Researcher: The target is SecY-interacting protein from Oceanospirillaceae: MTQSASTAQALDRFIDRVLEHQLQQAGRLPLIAFDTQWRSDCYQSEADAGTPTQWRPVRQADISDLFERIGLALEQPIHPDIVTFYSRYWSDPLPALHQSDRLTLLQLWNPEDGERLRSNLLGHALMKTRQKQPLTLFFATTEPDDMFISLNNNDGSVWLEAPGKKPLRKIADSLTAFLDALQPDTLQDQE

The starting binder is a nanobody, numbered sequentially: QVQLVESGGGLVQAGDSLRLSCAASGRMSGILALGWFRQAPGKERERVASISTSGGSTDYADSVKGRFTISRDNAKRTLYLQMNTLKPEDTAVYYCAALYFLFYDYWGQGTQVTVSS

Backbone model:
Amino acid sequence: MTQSASTAQALDRFIDRVLEHQLQQAGRLPLIAFDTQWRSDCYQSEADAGTPTQWRPVRQADISDLFERIGLALEQPIHPDIVTFYSRYWSDPLPALHQSDRLTLLQLWNPEDGERLRSNLLGHALMKTRQKQPLTLFFATTEPDDMFISLNNNDGSVWLEAPGKKPLRKIADSLTAFLDALQPDTLQDQE
Amino acid sequence: QVQLVESGGGLVQAGDSLRLSCAASGRMSGILALGWFRQAPGKERERVASISTSGGSTDYADSVKGRFTISRDNAKRTLYLQMNTLKPEDTAVYYCAALYFLFYDYWGQGTQVTVSS
Repeated sequence: MTQSASTAQALDRFIDRVLEHQLQQAGRLPLIAFDTQWRSDCYQSEADAGTPTQWRPVRQADISDLFERIGLALEQPIHPDIVTFYSRYWSDPLPALHQSDRLTLLQLWNPEDGERLRSNLLGHALMKTRQKQPLTLFFATTEPDDMFISLNNNDGSVWLEAPGKKPLRKIADSLTAFLDALQPDTLQDQE
Repeated sequence: QVQLVESGGGLVQAGDSLRLSCAASGRMSGILALGWFRQAPGKERERVASISTSGGSTDYADSVKGRFTISRDNAKRTLYLQMNTLKPEDTAVYYCAALYFLFYDYWGQGTQVTVSS
């Protein structure tokens, strides 16, 4: 499985900006209810079920075959930038701003979350195939629209998309460039 | 998995108001938005309103703007749809749904709203 050192470094820089921003704006890490049946390394402490518990993005320790399996199902390798993007950290989704536009970066909370991502990426890829469009791989959603942000699997360019349509507008030449242009937004507590 | 249960549907007259509730339980982590959808007989399911979980940003179908209001009570894990000035065209089964990644993958069973003239 091929990974991207430049995207890994850009993601590290972005996560650093997220944590710095969070400390300055909220004075603490965000809270999420502790779920004993949906464990994650992101929790900063053990707690009883339902207890608001601090969390943060943390590096993934184990190597997964998730994107190898996705690539086999799609009969083409997955672009290293996407593999790195979803394989470097465990995290809840991360709000951000790109040139003042609000978005949410998708991430995986735990290994089981990866199977749901696989199902969603395969569903998206099948729609692109039926529409005879190039394979793209989503990695962020936008607000308030139903649009999403994806990477072209062939050349790594980053695009704005709407469901059922051709990609609307190129946003960046690469995922690395896109991530380096992001500003963090404050993480809200979740129940 | 998240579980969603709608309530508050019923039979009302045109011009009346009605408030739908959706109780959420189970795995809440990773939900990006909650939404109300409806399906009238012989029609495709359509989004009525949605609210993001991170910023509280709301969106509405044009047909309900100014009449319907989506809101949530995080402490009670409950999503609401306040429906004012109801019309016969609002007659439908209303569903609560949760957005993960790119798709609304989790749905309630629906609650019937019938608006008579």

Modeller: Every structure and binding outcome here is computationally predicted, not measured.

Researcher: Binder Ser52 and Ser54 only graze target Glu143, and Ser54 also Gln188. Could p.Ser52Asn/p.Ser54Ala cost the binder some grip?

Modeller: No, the predicted grip stays about as before. Both new residues also skim the surface, which may explain it. Only improvements are carried forward, so the start remains the running best.

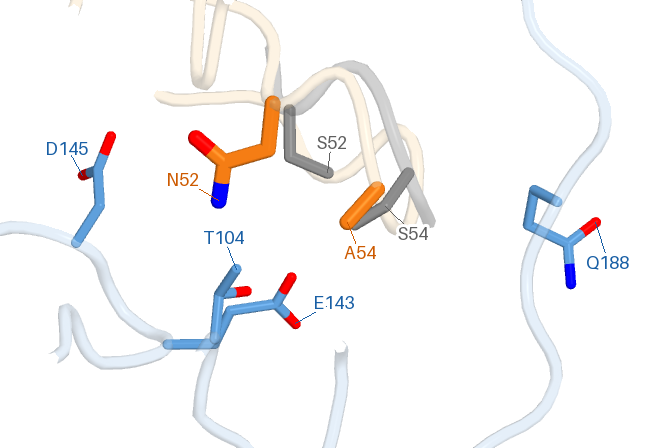
Replacements p.Ser52Asn/p.Ser54Ala, with old side chains gray, new ones orange, and target Thr104, Glu143, Asp145 and Gln188 blue. Throughout, dashed lines are the polar contacts of just the one model drawn; the text counts only contacts that most of the models share.

Researcher: Binder Ser29 brushes target Ile32, Trp38, Asp92, Trp109 and Arg116, while binder Asp105 hydrogen-bonds to target Asn120. What does p.Ser29Leu/p.Asp105Thr do to affinity?

Modeller: It lowers predicted affinity. Leu29 nestles against the first four, but Thr105 loses the hydrogen bond, possibly outweighing the added packing.

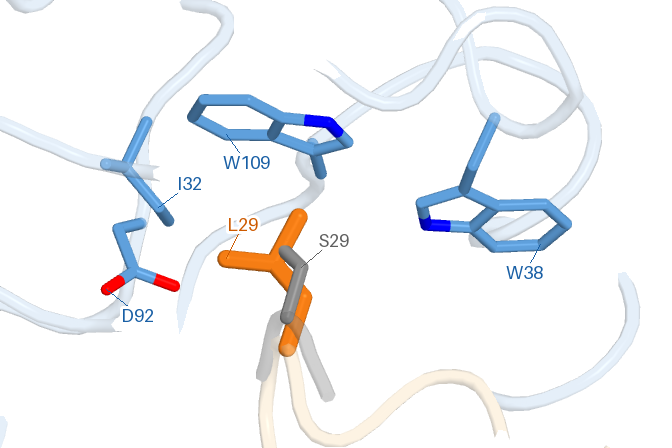
Replacement p.Ser29Leu with target Ile32, Trp38, Asp92 and Trp109.

Researcher: Binder Phe101 sits among target Leu106, Leu108, Arg116, Leu117, Asn120 and Phe138. Would ordering p.Phe101Ile give me a better binder?

Modeller: No, a worse one is predicted. Ile101 retains only target Leu106, Leu117 and Phe138. Its smaller, beta-branched side chain probably underfills this largely hydrophobic pocket.

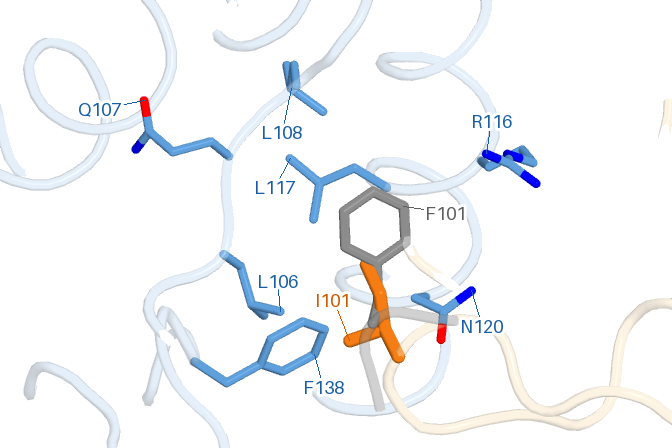
Replacement p.Phe101Ile with target Leu106, Arg116, Leu117 and Phe138.

Researcher: Binder Gly55 grazes target Arg102, and binder Leu99 has no lasting partner. Would p.Gly55Ser/p.Leu99Lys bind less well than the running best?

Modeller: No, it is expected to bind better, and both replacements stay. Lys99 forms a salt bridge with target Asp145, as does binder Arg47, while Ser55 makes only glancing contact. Complementing this acidic loop probably helps, though neither replacement is tested alone.

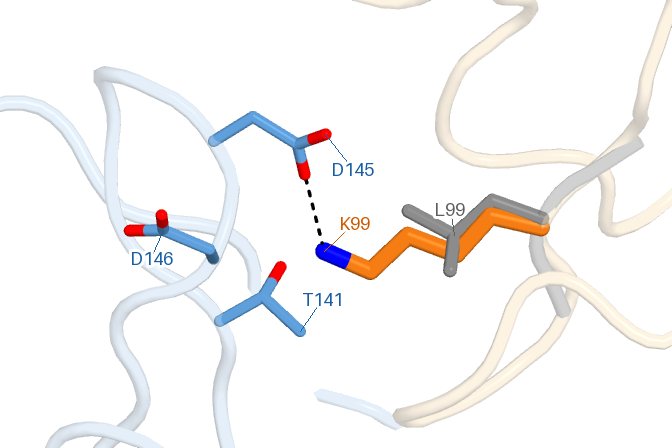
Replacement p.Leu99Lys with target Thr141, Asp145 and Asp146.

Researcher: Binder Leu32 rests on target Pro93 and Leu106, and binder Ser52 now lacks a consistent contact. Does p.Leu32Ile/p.Ser52Gly make the binder stick better?

Modeller: Yes, modelled binding improves, and both are kept. Binder Ile32 additionally reaches target Thr141, and Gly52 brushes target Glu143. Binder Ala33 meets target Asp145, although the Arg47 bridge goes. The pair may seat this loop more snugly.

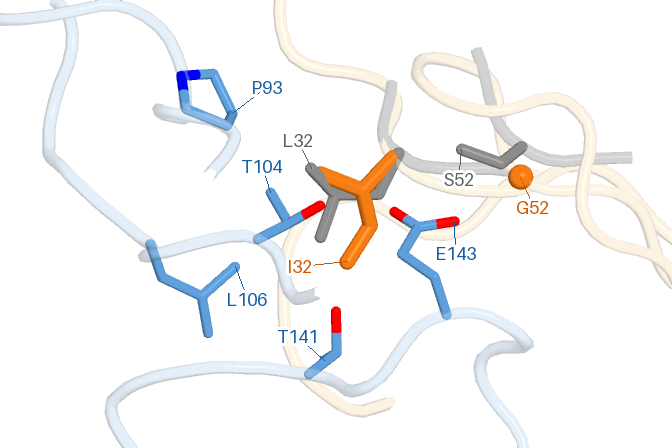
Replacements p.Leu32Ile/p.Ser52Gly with target Pro93, Leu106, Thr141 and Glu143.

Researcher: Binder Leu102 contacts target His124, Phe138 and Phe148; its backbone and binder Asp105 both hydrogen-bond to target Asn120. Could p.Leu102Ser/p.Asp105Leu cost some grip?

Modeller: Yes, the predicted grip loosens greatly. Both hydrogen bonds and the His124 contact disappear. Serine probably suits the two phenylalanines poorly, and leucine cannot replace aspartate's hydrogen bond.

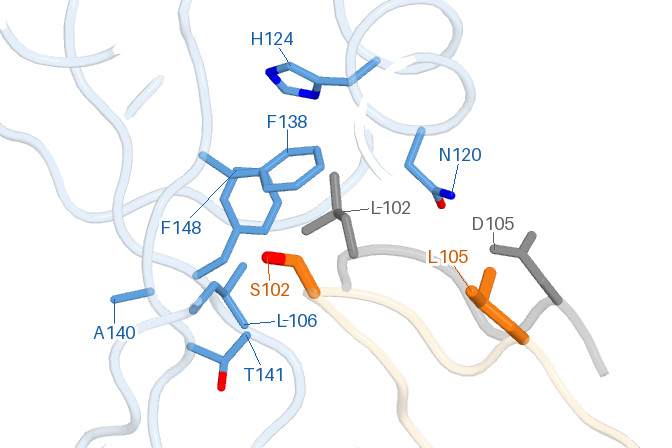
Replacements p.Leu102Ser/p.Asp105Leu with target Asn120, His124, Phe138 and Phe148.

Researcher: Binder Ser54 skims target Pro95, Glu143 and Gln188, while binder Ser57 lies against target Glu143 and Pro144. What does p.Ser54Val/p.Ser57Asn do to affinity?

Modeller: Computed affinity falls. Val54 packs against Pro95, but Asn57 only grazes target Arg102 and Glu143. Loosening contact with the acidic loop may cost more than valine adds.

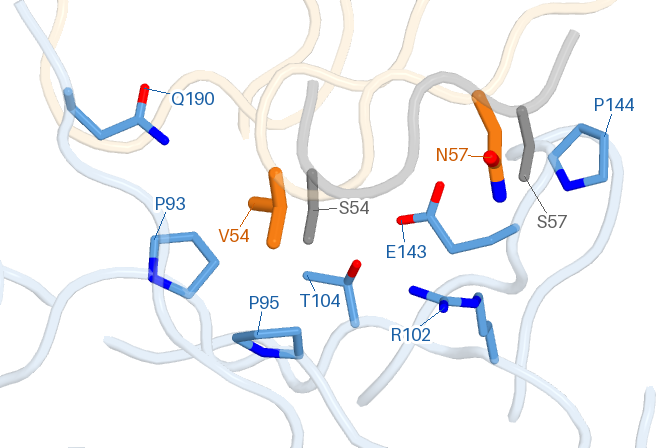
Replacements p.Ser54Val/p.Ser57Asn with target Pro95, Glu143 and Pro144.

Researcher: Binder Gly52 hardly reaches target Glu143. Would ordering p.Gly52Thr give me a better binder?

Modeller: Yes, a better one is predicted, and it becomes the running best. Thr52 hydrogen-bonds to target Glu143 and packs along Glu143, Pro144 and Asp145; binder Ser57 also gains a bond to that glutamate. Threonine seems to fit by offering both a hydroxyl and a methyl group.

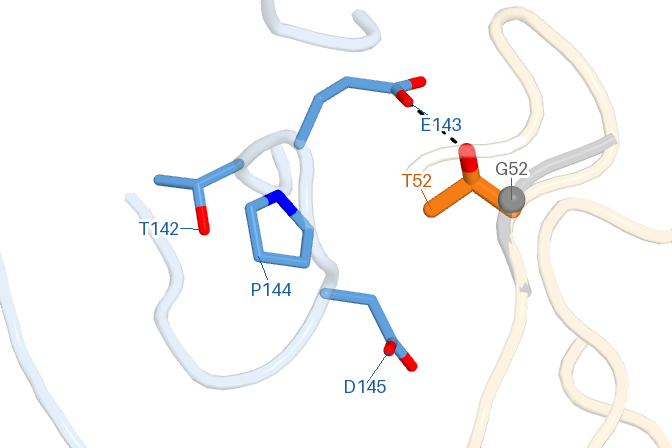
Replacement p.Gly52Thr with target Glu143, Pro144 and Asp145.

Researcher: Binder Phe103 lies along a target helix at Asn120, Gly123, His124 and Met127, and binder Tyr104 hydrogen-bonds to target Asp145. Would p.Phe103Leu/p.Tyr104Val bind less well?

Modeller: No, about as well in the prediction, so it is not adopted. Val104 loses contact, but Leu103 keeps a backbone hydrogen bond to Asn120 and packing against Asn120 and Gly123. Neither aromatic ring appears essential.

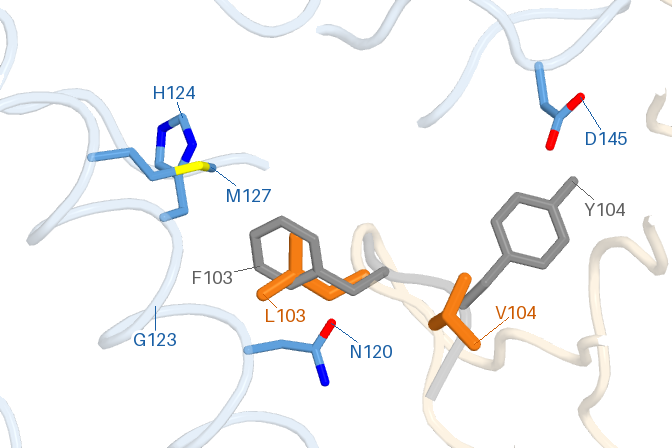
Replacements p.Phe103Leu/p.Tyr104Val with target Asn120, Gly123, Met127 and Asp145.

Researcher: Binder Thr52 bonds to target Glu143 and lies along its loop. Does p.Thr52Ser make the binder stick better?

Modeller: No, predicted binding is far worse. Ser52 keeps the hydrogen bond but loses the packing against target Glu143, Pro144 and Asp145, suggesting that threonine's methyl group secures the fit.

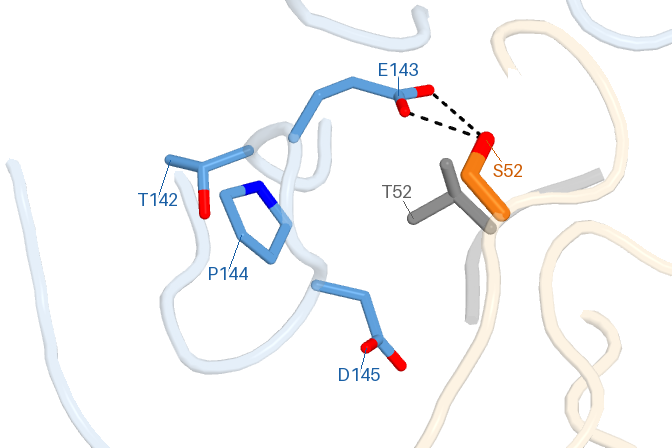
Replacement p.Thr52Ser with target Glu143, Pro144 and Asp145.

Researcher: With binder Thr52 on the acidic loop and Phe101 in the hydrophobic pocket, could p.Thr52Asn/p.Phe101Gly cost some grip?

Modeller: Yes, the modelled grip loosens sharply, and the binder shifts position. Asn52 hydrogen-bonds to target Thr104 and Glu143 but packs only against the latter, while Gly101 scarcely touches anything. An emptied pocket and reduced loop packing probably both contribute.

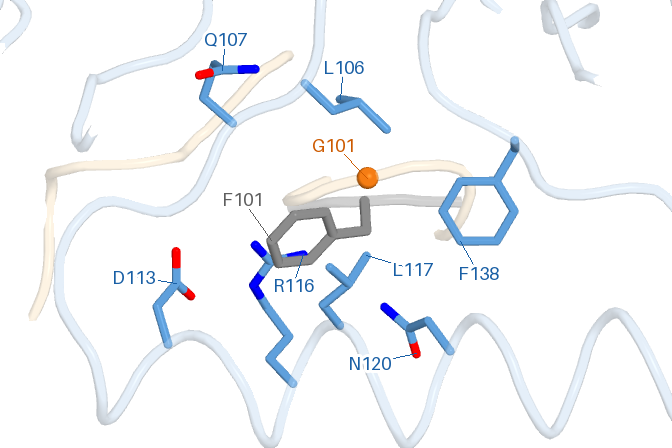
Replacement p.Phe101Gly with target Leu106, Arg116, Leu117 and Phe138.

Researcher: Binder Thr52 spans target Glu143 to Asp145, and binder Phe103 covers the helix around target Gly123. What does p.Thr52Asn/p.Phe103Ile do to affinity?

Modeller: It lowers predicted affinity. Asn52 retains only packing against Glu143, and Ile103 has no stable contact. Either loss could be responsible.

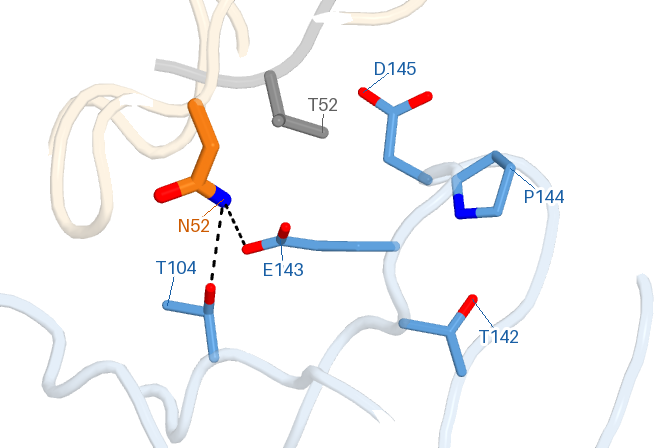
Replacement p.Thr52Asn with target Glu143, Pro144 and Asp145.

Researcher: Binder Ser29 rests on target Ile32, and binder Gly30 skims target Asp92, Pro93 and Gln190. Would ordering p.Ser29Phe/p.Gly30Ser give me a better binder?

Modeller: No, an equivalent one is expected, so the running best stands. Phe29 adds contact with target Asp35, and Ser30 hydrogen-bonds to target Asp92. These gains may merely repay the cost of displacing water.

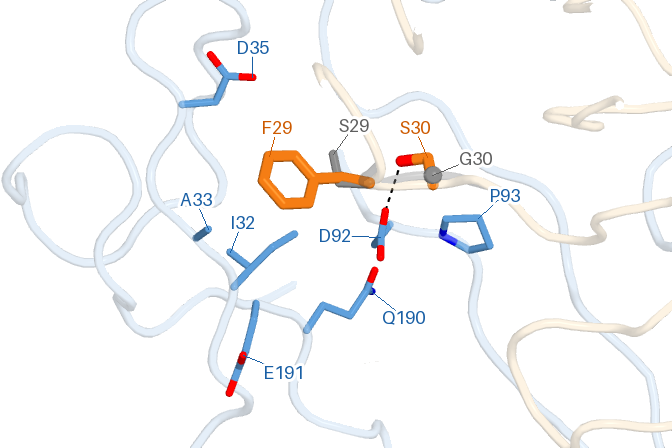
Replacements p.Ser29Phe/p.Gly30Ser with target Ile32, Asp35 and Asp92.

Researcher: Binder Gly56 brushes target Glu143, and binder Tyr104 bonds to target Asp145. Would p.Gly56Ala/p.Tyr104Leu bind less well?

Modeller: Yes, far less well by prediction. Neither new residue holds a contact, and binder Thr52 loses its packing against target Pro144. Losing Tyr104 is tolerated in the valine variant, so its bond hardly explains this. Position 56 may need glycine's flexibility, but that is not isolated.

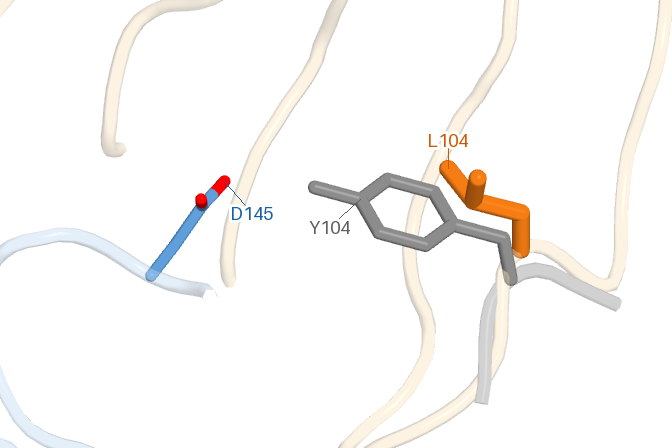
Replacement p.Tyr104Leu with target Asp145.

Researcher: Binder Lys99 engages target Asp145 through both charge and backbone, while binder Phe103 covers the helix. Does p.Lys99Leu/p.Phe103Gln make the binder stick better?

Modeller: No, computed binding worsens. Leu99 touches Asp145 without either interaction, and Gln103 holds only target Asn120. Lost charge pairing and reduced helix coverage are both plausible causes.

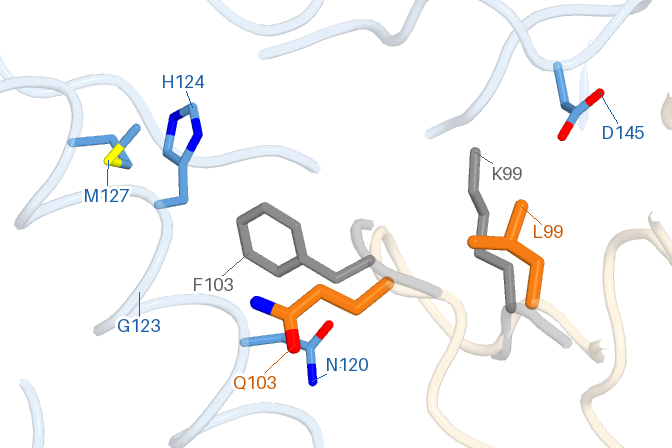
Replacements p.Lys99Leu/p.Phe103Gln with target Asn120, His124, Met127 and Asp145.

Researcher: Binder Phe101 fills its pocket, reaching from target Leu106 and Phe138 to Arg116 and Asn120. Could p.Phe101Leu cost some grip?

Modeller: No, the predicted grip stays about the same, and Phe101 is retained. Leu101 contacts target Leu106, Arg116, Leu117 and Asn120. Unlike isoleucine in the earlier design, it keeps Arg116 and Asn120, so shape may matter more than aromaticity.

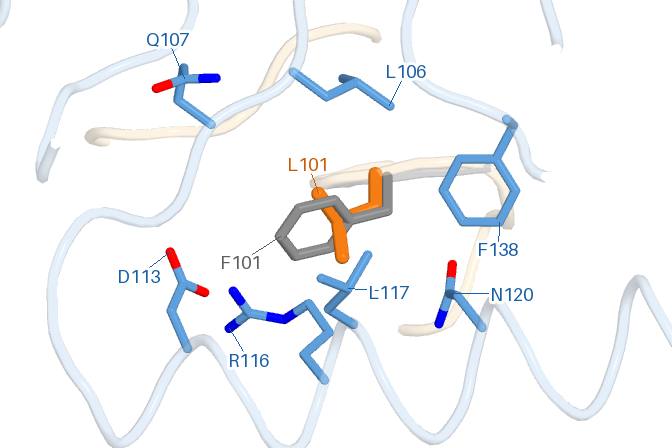
Replacement p.Phe101Leu with target Leu106, Arg116, Leu117 and Asn120.

Researcher: Binder Arg27 pairs with target Asp35, bonds to Gln37's backbone and rests on Trp38. Binder Ser57 hydrogen-bonds to target Glu143. What does p.Arg27Lys/p.Ser57Tyr do to affinity?

Modeller: Modelled affinity drops. Lys27 keeps only Trp38, Tyr57 lies on the acidic loop without the hydrogen bond, and binder Thr52 loses most of its hold there. Lysine may lack arginine's bonding reach, and tyrosine may crowd the loop.

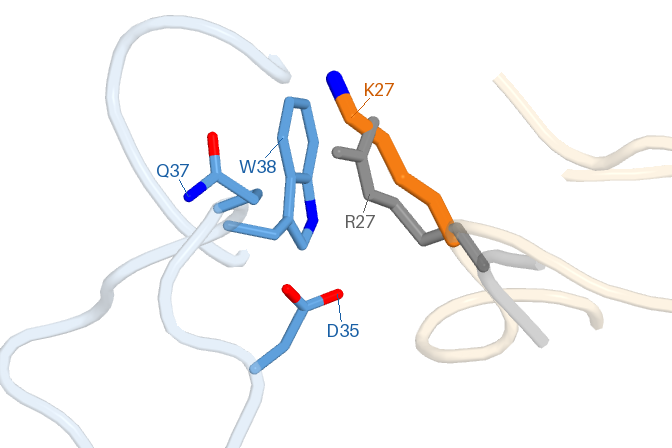
Replacement p.Arg27Lys with target Asp35, Gln37 and Trp38.

Researcher: Binder Ser50 hydrogen-bonds to target Asp145. Would ordering p.Ser50Lys give me a better binder?

Modeller: No, a far worse one is predicted. Lys50 forms a salt bridge with target Asp146 and bonds to the backbone of Pro144 and Asp145, but binder Ala33 and Thr52 lose packing on that loop. The long side chain probably disrupts the close fit despite its complementary charge.

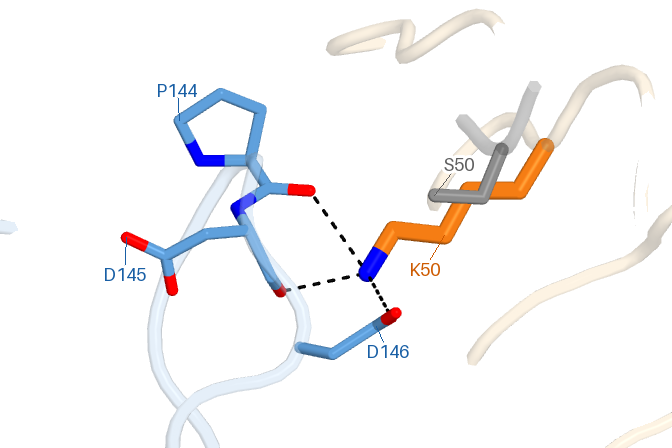
Replacement p.Ser50Lys with target Pro144, Asp145 and Asp146.

Researcher: Which design is best overall?

Modeller: The one carrying p.Leu32Ile/p.Ser52Thr/p.Gly55Ser/p.Leu99Lys, which has a confidently modelled interface and is predicted to bind far better than the start: QVQLVESGGGLVQAGDSLRLSCAASGRMSGIIALGWFRQAPGKERERVASITTSSGSTDYADSVKGRFTISRDNAKRTLYLQMNTLKPEDTAVYYCAAKYFLFYDYWGQGTQVTVSS

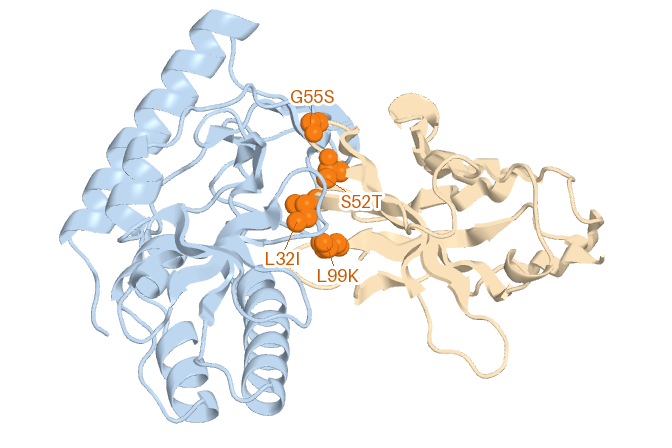
The final complex, with the target pale blue, the binder pale orange and side chains that differ from the start as orange spheres.

Researcher: What does this target want from a binder?

Modeller: At the target's acidic loop, Glu143 to Asp146, the predictions favor a close fit, most clearly through threonine at binder position 52. They also favor small serine over lysine at 50 and, on evidence from paired replacements, isoleucine at 32, serine at 55 and 57, and positively charged lysine at 99.

At the hydrophobic pocket and neighboring helix, they favor phenylalanine or leucine at binder position 101. Paired trials suggest the same at 103, with leucine at 102 and aspartate at 105 to bond to target Asn120. Elsewhere, binder Arg27 and Gly56 seem worth preserving.

They disfavor serine in place of binder Thr52, isoleucine or glycine at 101, polar side chains at 102 and 103, and added bulk or charge that sacrifices packing on the acidic loop.